The target is the DUF4256 domain-containing protein from Facklamia hominis.

Target sequence: MKVLAGETWPFAGLILLDCYQKAPKERESLCYDQTARLGRKKFPPVSSVLEELAHLGSDLLTPDQYLAIQALLPLDEKGSSWLLTPPAIRELGGALFGDYRYQTSFIYHNGTESYYKERGFRTYLLLTDWPKP

Starting nanobody, numbered sequentially along the chain: QVQLQESGGGLVQAGGSLRLSCAASGNTSSINIMGWYRQAPGKEREFVAGIFDNGNAFYADSVKGRFTISRDNAKNTVYLQMNSLKPEDTAVYYCAVDDDLDSGSRLEPDYWGQGTQVTVSS

The predicted pose of the binder on its target:
């Protein structure tokens, strides 16, 4: 975990970010949400990203937040991370994830029911009580 | 095409253990997930356990902590170690594989074995 802030900053203040290089196995191989998980007959995972976030009490990065962090600290150079997906996309069955390849950040899509052995998720907490720099 | 051959089923008393095996042959280079389903009489086939080629394993809640799935990639073989067996575990156990993770995720696995009977007596 790292405390972060930046010049152009799509958060309300300082954040504590989950900066792992390799996702814990418990965070990999999960589809996006419970509805997708329960609808899946083909090797269904036992949990989903949004279900795990509810237990942790923390938030996913939006695509804009993810890209802002990538400008400071490259994430997902070998894996990828699910991102907070806009409701309009989610209602159509899609979800977003990102990675970092060729010194460049990318935002991708797949179905909410999809998952991959090297795709995890990152969480952050807003540190509103900390002094700003 | 992929062919699957299960072995290791049988009759065991409650609290006992069995180890199932399933060997894949044929065009195996694209297999990503191997695993097990089961079907008890009068019930739908249900997921038991799965394992990726990198060793990440996942389980149905009803077997978590009692069953362990493992995989030998060199032999294209998946194993299910079943401990602390209960009469409710009585079913035909099917080996299944999938070589495509992203499309058709709500469909059945691509290939199935013929099944092996596991009977747990009380």
């Amino acid at each position: 975990m790292k405390v972060l802030a930046g010049e152009t900053w799509p958060f309300a203040g300082l954040i504590l970010l989950d900066c792992y290089q390799k996702a814990p196995k418990e965070r990999e191989s999960l589809c996006y949400d419970q509805t997708a998980r329960l609808g899946r007959k083909k090797f269904p995972p036992v949990s989903s990203v949004l279900e795990e976030l509810a237990h942790l009490g923390s938030d996913l990065l939006t695509p804009d937040q993810y890209l802002a962090i990538q400008a400071l600290l490259p994430l997902d150079e070998k894996g990828s991370s699910w991102l907070l997906t806009p409701p309009a996309i989610r209602e159509l069955g899609g979800a977003l994830f990102g990675d970092y390849r060729y010194q460049t950040s990318f935002i991708y899509h797949n179905g909410t029911e999809s998952y991959y052995k090297e795709r995890g998720f990152r969480t952050y907490l807003l540190l509103t009580d900390w002094p700003k720099p | 095409q992929v062919q699957l051959q299960e072995s290791g089923g049988g009759l065991v008393q409650a609290g006992g253990s069995l180890r199932l095996s399933c060997a894949a042959s044929g065009n195996t280079s694209s297999i990503n997930i191997m695993g097990w389903y089961r079907q008890a009489p009068g019930k739908e086939r249900e997921f038991v356990a799965g394992i990726f080629d990198n060793g990440n394993a996942f389980y149905a809640d009803s077997v978590k902590g009692r069953f362990t799935i493992s995989r030998d990639n060199a032999k294209n073989t998946v194993y299910l170690q079943m401990n602390s067996l209960k009469p409710e575990d009585t079913a035909v156990y099917y080996c299944a594989v999938d070589d495509d993770l992203d499309s058709g995720s709500r469909l059945e696995p691509d290939y199935w074995g013929q099944g092996t009977q596991v009977t747990v007596s009380s």

All structures and effects described here are computed, not measured in an experiment.

## Variant 1

Q: The starting nanobody is the reference. What does G50E, in CDR2, do to it?

A: Predicted affinity is lower, and the reference stays. The binder's Gly50 only grazes target Phe43, and with glutamate there, no reliable complex is modelled. A long, charged side chain probably finds neither room nor a partner beside that hydrophobic ring.

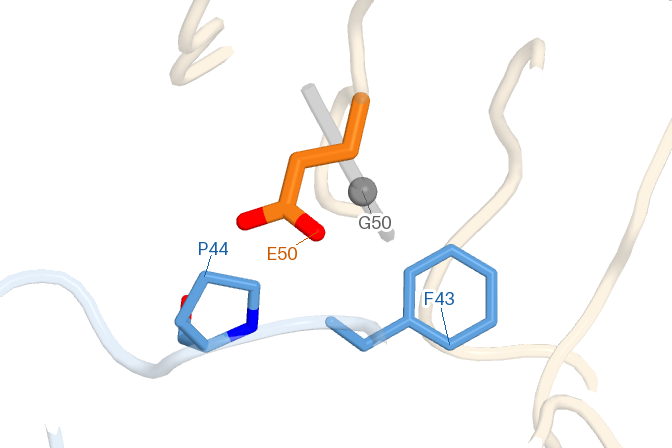
G50E near target Phe43 and Pro44, with the old side chain gray, the new one orange and target residues blue. Throughout, dashed lines are the polar contacts of just the one model drawn; the text goes by what most predictions agree on, which may be fewer bonds.

## Variant 2

Q: How does D98L, in CDR3, compare with the reference?

A: It lowers predicted affinity and is dropped. The binder's Asp98 lies against target Lys42 and Phe43 and forms a salt bridge with the lysine. The variant's placement is uncertain, but leucine cannot pair with a charge, which suggests that the carboxylate matters more here than added hydrophobic surface.

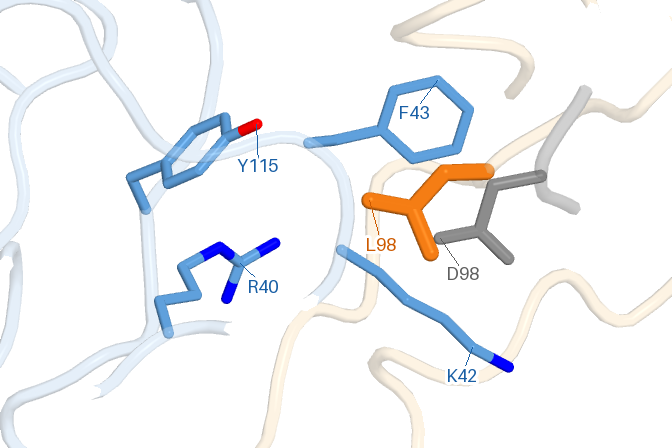
D98L with target Arg40, Lys42, Phe43 and Tyr115.

## Variant 3

Q: What follows from N56Y/L107N, in CDR2 and CDR3 respectively?

A: The pair has lower predicted affinity, so neither replacement is kept. In the reference, binder Asn56 rests against target Lys25, while binder Leu107 skims target Lys41 and Lys42. The variant has no dependable pose, so its contacts offer no explanation and neither replacement can be blamed individually.

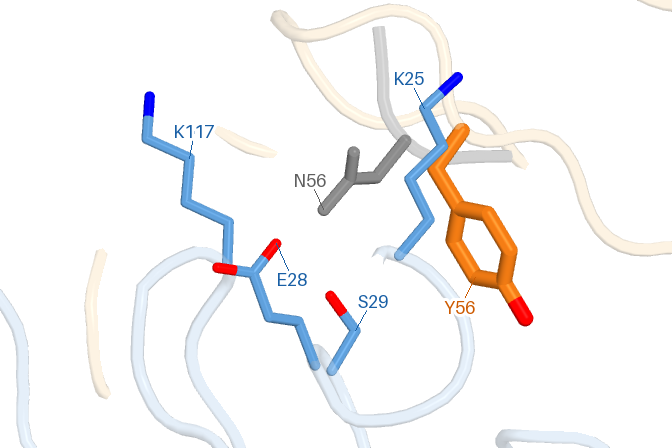
N56Y with target Lys25, Glu28, Ser29 and Lys117.

## Variant 4

Q: What happens with I33F/N54D, in CDR1 and CDR2?

A: Predicted affinity is lower, leaving the reference unchanged. The binder's Ile33 nestles against target Phe43 and Tyr115, and its Asn54 makes only slight contact with target Lys117. A larger ring at 33 might crowd the target's aromatic residues, but the variant cannot be placed with confidence and the two effects are not separated.

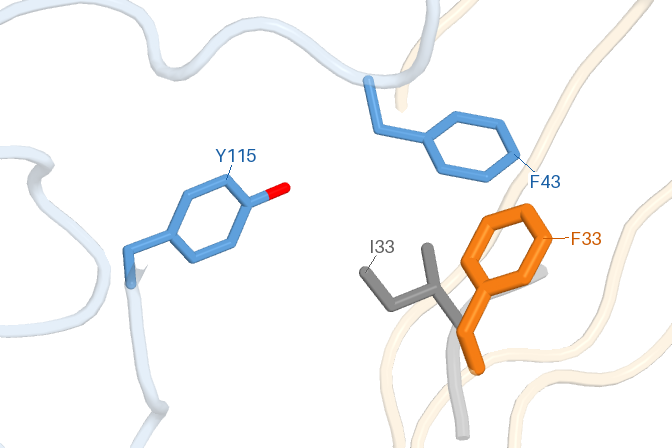
I33F with target Phe43 and Tyr115.

## Variant 5

Q: How does the nanobody respond to F52G in CDR2?

A: With lower predicted affinity, so the replacement is discarded. The binder's Phe52 lies against target Ser29, Tyr115 and Lys117. Glycine removes the whole side chain, and no trustworthy pose remains. The likely cost is an unfilled space and a looser loop, though this does not show that the position needs a ring.

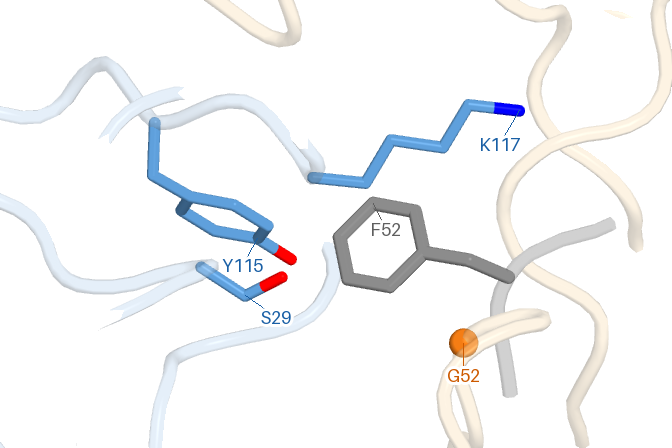
F52G with target Ser29, Tyr115 and Lys117.

## Variant 6

Q: What is the effect of combining N54D/L107N?

A: Predicted affinity is higher, and this becomes the reference. Binder Asp54 forms a salt bridge with target Lys25, where asparagine only brushed Lys117. Binder Asn107 trades leucine's faint contacts for a hydrogen bond between its backbone and that of target Lys42. Elsewhere in the binder, Asp100 gains a salt bridge to Lys42, Arg106 comes close to that like charge, and Asn56 loses its packing against Lys25.

Acidic and polar groups plausibly suit this lysine-rich surface. Both replacements appeared earlier in pairs with lower predicted affinity, so context matters and neither earns the credit alone.

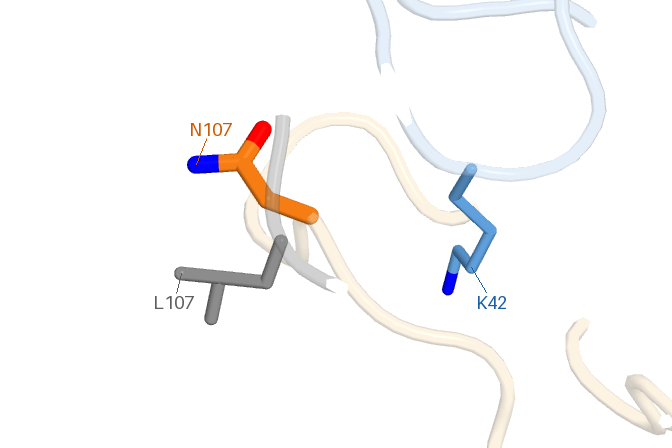
L107N with target Lys42.

## Variant 7

Q: How does D54K/D102H, in CDR2 and CDR3, fare against the new reference?

A: Predicted affinity is much lower, and both aspartates stay. Binder Asp54 pairs with target Lys25. Binder Asp102 hydrogen-bonds to target Asn110, lies against Tyr116 and forms a salt bridge with Arg119. The variant yields no reliable complex. Losing acids that face basic residues, and setting lysine opposite lysine, probably explains the drop, though each replacement's share is unknown.

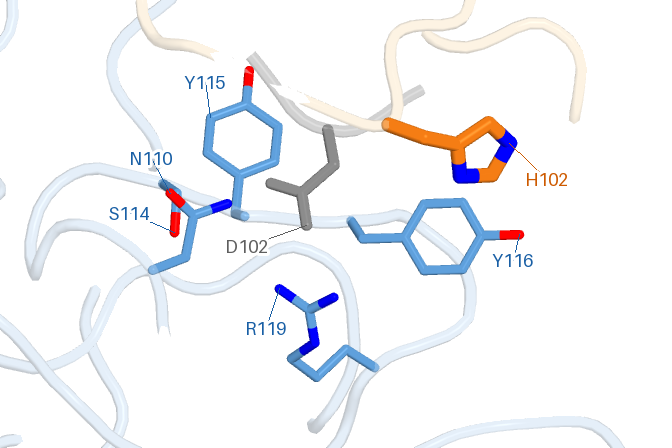
D102H, overlaid on the earlier design's pose, with target Asn110, Ser114, Tyr115, Tyr116 and Arg119.

## Variant 8

Q: What does F58L, in CDR2, change?

A: Predicted affinity is about the same, and the reference stays. Binder Phe58 sits against target Phe43, Pro44 and Val46, whereas leucine reaches these and Tyr115 only lightly. The binder's Leu101 gains packing against Phe43, while its Ile33 leaves Tyr115 and its Asp100 loses the salt bridge to Lys42. A smaller hydrophobic side chain seems tolerated, perhaps because other contacts adjust.

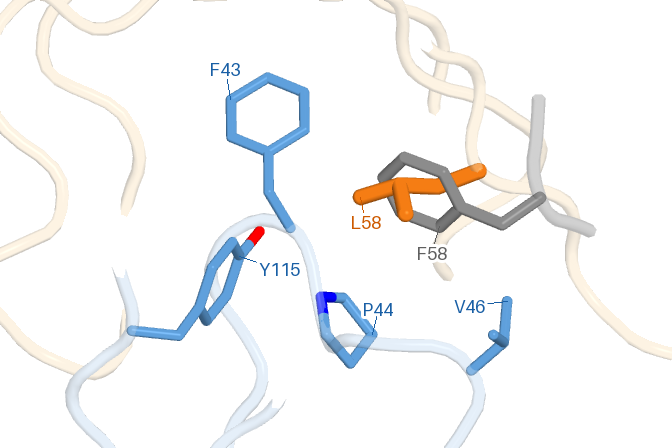
F58L with target Phe43, Pro44, Val46 and Tyr115.

## Variant 9

Q: And what about F58Y at the same position?

A: Again predicted affinity hardly moves, so Phe58 is retained. Tyrosine keeps the contact with target Pro44 and Val46 and adds hydrogen bonds to Tyr115 and to the backbone of Phe43 and Pro44. The backbones of binder Asp100 and Leu101 bond to target Lys42 and Arg40 respectively, and Leu101 meets Phe43. The same Ile33 contact and Asp100 salt bridge are lost as with leucine. New hydrogen bonds need not give a net gain, possibly because burying polar groups has its own cost.

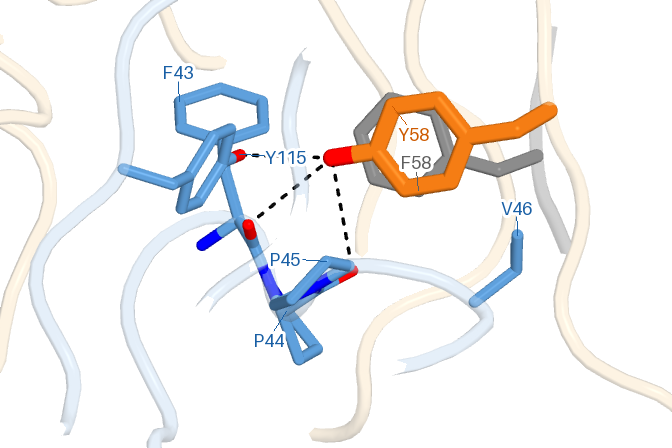
F58Y with target Phe43, Pro44, Pro45, Val46 and Tyr115.

## Variant 10

Q: What results from F52H/D54T, both in CDR2?

A: Far lower predicted affinity, and the pair is set aside. In the reference, binder Phe52 contacts target Ser29 and Tyr115, and binder Asp54 pairs with Lys25. The variant's pose is too uncertain to interpret. Threonine cannot preserve the salt bridge, a plausible cost, but histidine may also contribute.

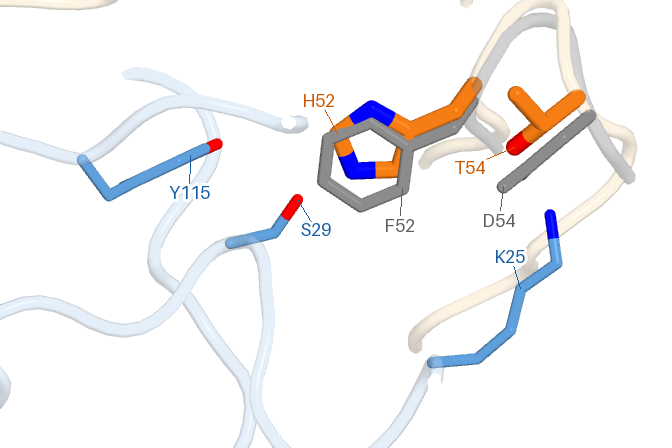
F52H/D54T with target Lys25, Ser29 and Tyr115.

## Variant 11

Q: Where does D53S/S103L, in CDR2 and CDR3, leave the design?

A: Predicted affinity is lower, so the reference stands. Binder Asp53 has a salt bridge with target Lys117, which serine merely grazes. At binder position 103, serine's light contacts with target Arg40, Lys42 and Tyr115 give way to leucine's equally light ones with Asn110 and Ser114. The binder also loses Asp100's salt bridge to Lys42 and Asp102's hydrogen bond to Asn110. Polar interactions seem to be surrendered for little packing, though either replacement could be responsible.

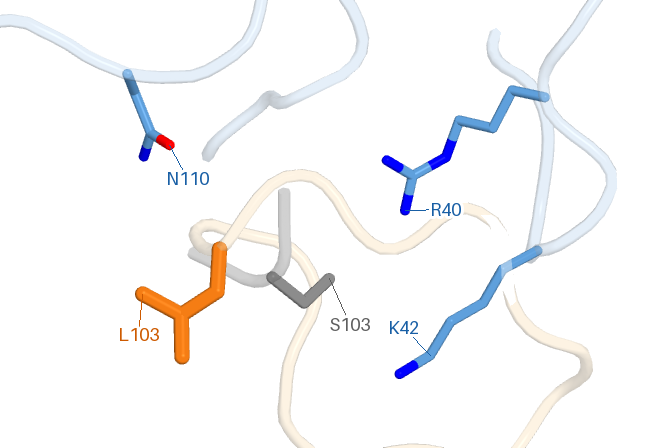
S103L with target Arg40, Lys42 and Asn110.

## Variant 12

Q: What does lengthening a CDR2 side chain with N56Q do?

A: Predicted affinity comes out lower, and Asn56 stays. This binder asparagine is only just in contact with target Lys25. Glutamine also reaches Ser29 and Lys117 but engages none of them firmly. Binder Asp100 loses its salt bridge to target Lys42, although binder Arg106 also moves away from that like charge. The extra length may add flexibility without a useful contact.

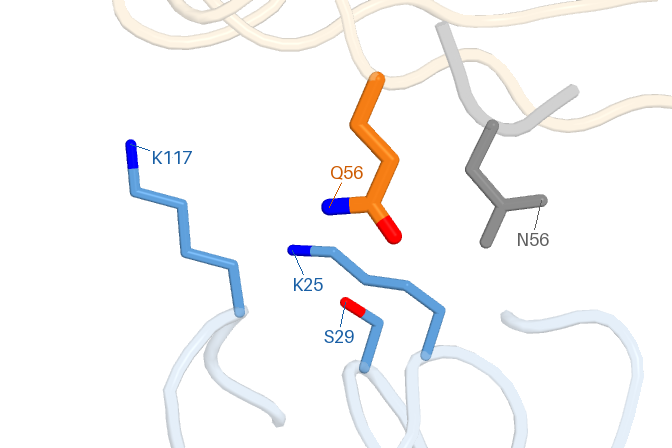
N56Q with target Lys25, Ser29 and Lys117.

## Variant 13

Q: How does F52Q compare with the reference?

A: Predicted affinity is higher, making this the new reference. Binder Phe52 lay against target Ser29 and Tyr115, while glutamine hydrogen-bonds to Ser29. Binder Phe58 shifts from target Phe43 toward Ser29 and Tyr115, and binder Ile33 leaves Tyr115. Binder Asp100 exchanges its salt bridge with Lys42 for a hydrogen bond from its backbone.

Set beside glycine, this suggests that position 52 benefits from a side chain that reaches Ser29, and that an amide suits the serine's polar character better than a phenyl ring does.

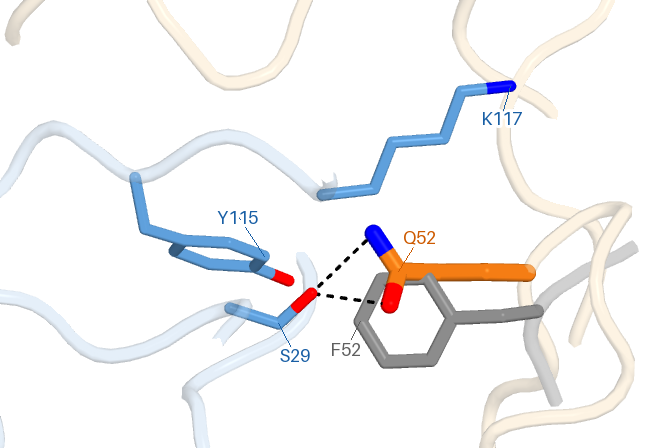
F52Q with target Ser29, Tyr115 and Lys117.

## Variant 14

Q: What comes of the charge reversal D110R in the binder's CDR3?

A: The variant has higher predicted affinity and takes over as the reference. Neither aspartate nor arginine at this position makes a lasting contact with the target. Binder Asp102 loses its packing against target Tyr116, and binder Ser105 loses a backbone hydrogen bond to target Glu113. These contacts do not explain the gain, and an indirect effect on the loop's shape is only a guess.

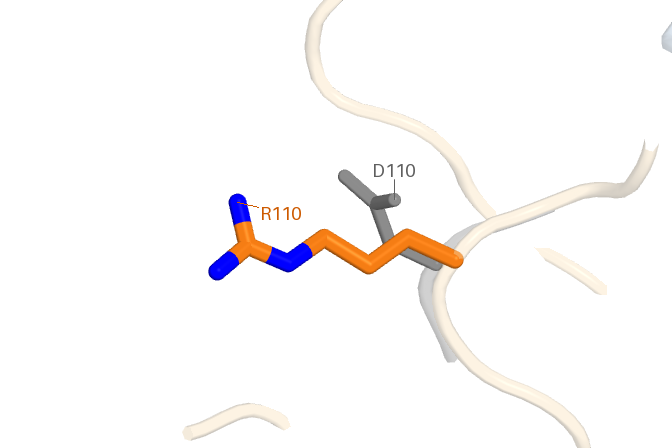
D110R, with no target residue near enough to be drawn.

## Variant 15

Q: What is the effect of I33Q in CDR1?

A: Predicted affinity is lower, so Ile33 remains. Glutamine keeps the binder's contact with target Phe43 and adds a hydrogen bond to Tyr115, but binder Asp102 loses its hydrogen bond to target Ser114. A compact hydrophobic side chain probably suits Phe43 better than a flexible amide, a reading also consistent with the earlier pair containing I33F.

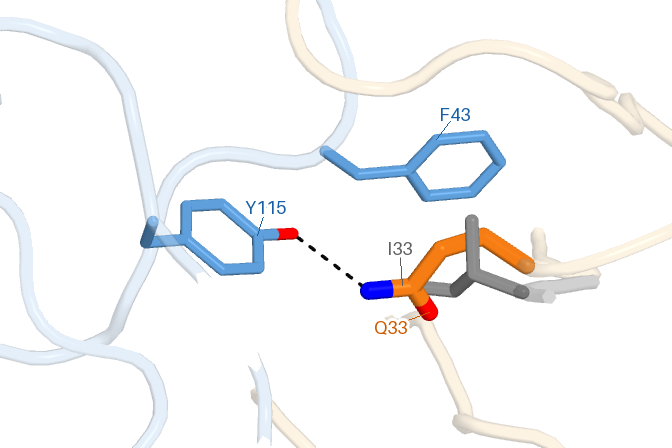
I33Q with target Phe43 and Tyr115.

## Variant 16

Q: How does the combination N56Y/S103D fare?

A: It gives higher predicted affinity and is carried forward as the reference. Binder Tyr56 settles against target Ser29, where asparagine only brushed Ser29 and Lys25. Binder Asp103 hydrogen-bonds through its backbone to target Lys42, which serine hardly reached. Binder Phe58 returns to target Phe43, leaving Pro45 and Tyr115, and binder Asp102 gains a hydrogen bond to the backbone of Tyr115.

The ring may fill space near Ser29, and the acid may suit the basic surroundings. Neither is tested alone, and N56Y accompanied lower predicted affinity in variant 3, with a different partner and background.

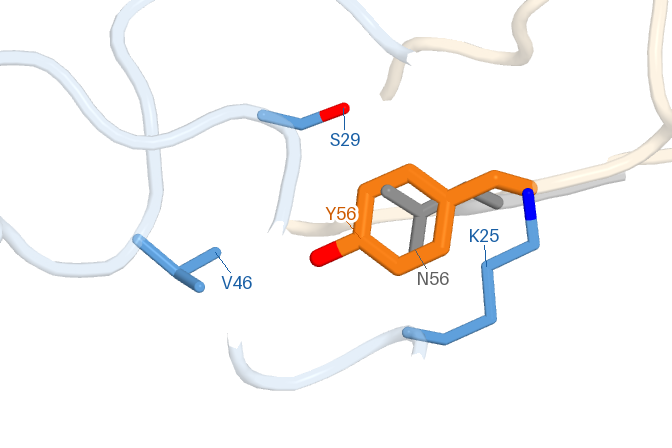
N56Y with target Lys25, Ser29 and Val46.

## Variant 17

Q: What happens with Y56S/L101Y, in CDR2 and CDR3?

A: Predicted affinity is much lower, and the reference is kept. Binder Tyr56 rests against target Ser29. Binder Leu101 fits against target Phe43 and Tyr115 while its backbone hydrogen-bonds to Arg40. No credible pose emerges for the variant. Serine may leave a gap and tyrosine may crowd the target's rings, but the two cannot be disentangled.

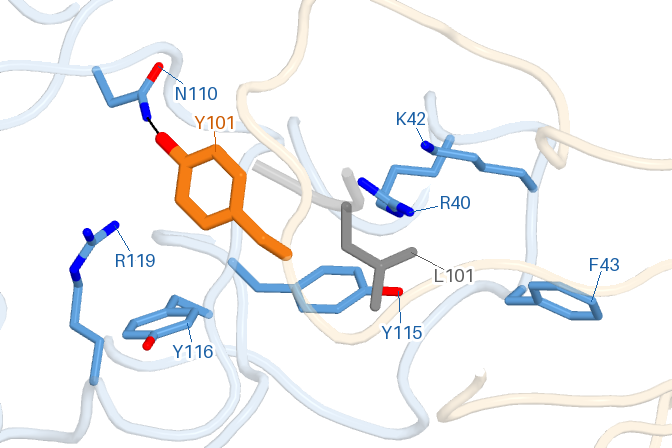
L101Y with target Arg40, Lys42, Phe43, Asn110, Tyr115, Tyr116 and Arg119.

## The resulting design

The best design overall is variant 16, which carries F52Q/N54D/N56Y/S103D/L107N/D110R. Its predicted affinity is much higher than that of the starting nanobody, and its interface is modelled with confidence.

Final nanobody: QVQLQESGGGLVQAGGSLRLSCAASGNTSSINIMGWYRQAPGKEREFVAGIQDDGYAFYADSVKGRFTISRDNAKNTVYLQMNSLKPEDTAVYYCAVDDDLDDGSRNEPRYWGQGTQVTVSS

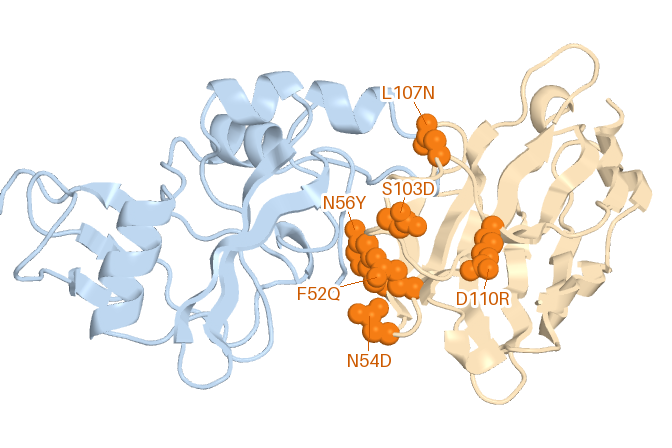
The whole final complex, with the target pale blue, the binder pale orange and side chains that differ from the start as orange spheres.

## What this target wants

The predictions favor a hydrophobic cradle for target Phe43, built from binder Ile33, Phe58, Leu101 and Pro109 and the framework residues Tyr37 and Phe47. Position 58 tolerates leucine or tyrosine, while isoleucine at 33 and glycine at 50 fare better than the alternatives tried.

Around that core, they favor acids facing the target's basic residues: binder Asp53 with Lys117, Asp54 with Lys25, Asp98 with Lys42 and Asp102 with Arg119. Hydrogen bonds complete the fit. Binder Gln52 bonds to target Ser29, with Tyr56 alongside, and binder Tyr37, Asp100, Leu101, Asp103 and Asn107 bond to the target stretch from Gly39 to Phe43, largely through backbone atoms. Arginine is also favored at binder position 110, for no visible reason.

The predictions argue against removing the paired acids, putting a charge at 50, stripping the side chain from 52 or, less certainly, enlarging 33 or 101. An added hydrogen bond is not in itself a reason to expect higher affinity, and replacements judged only in pairs may behave differently alone.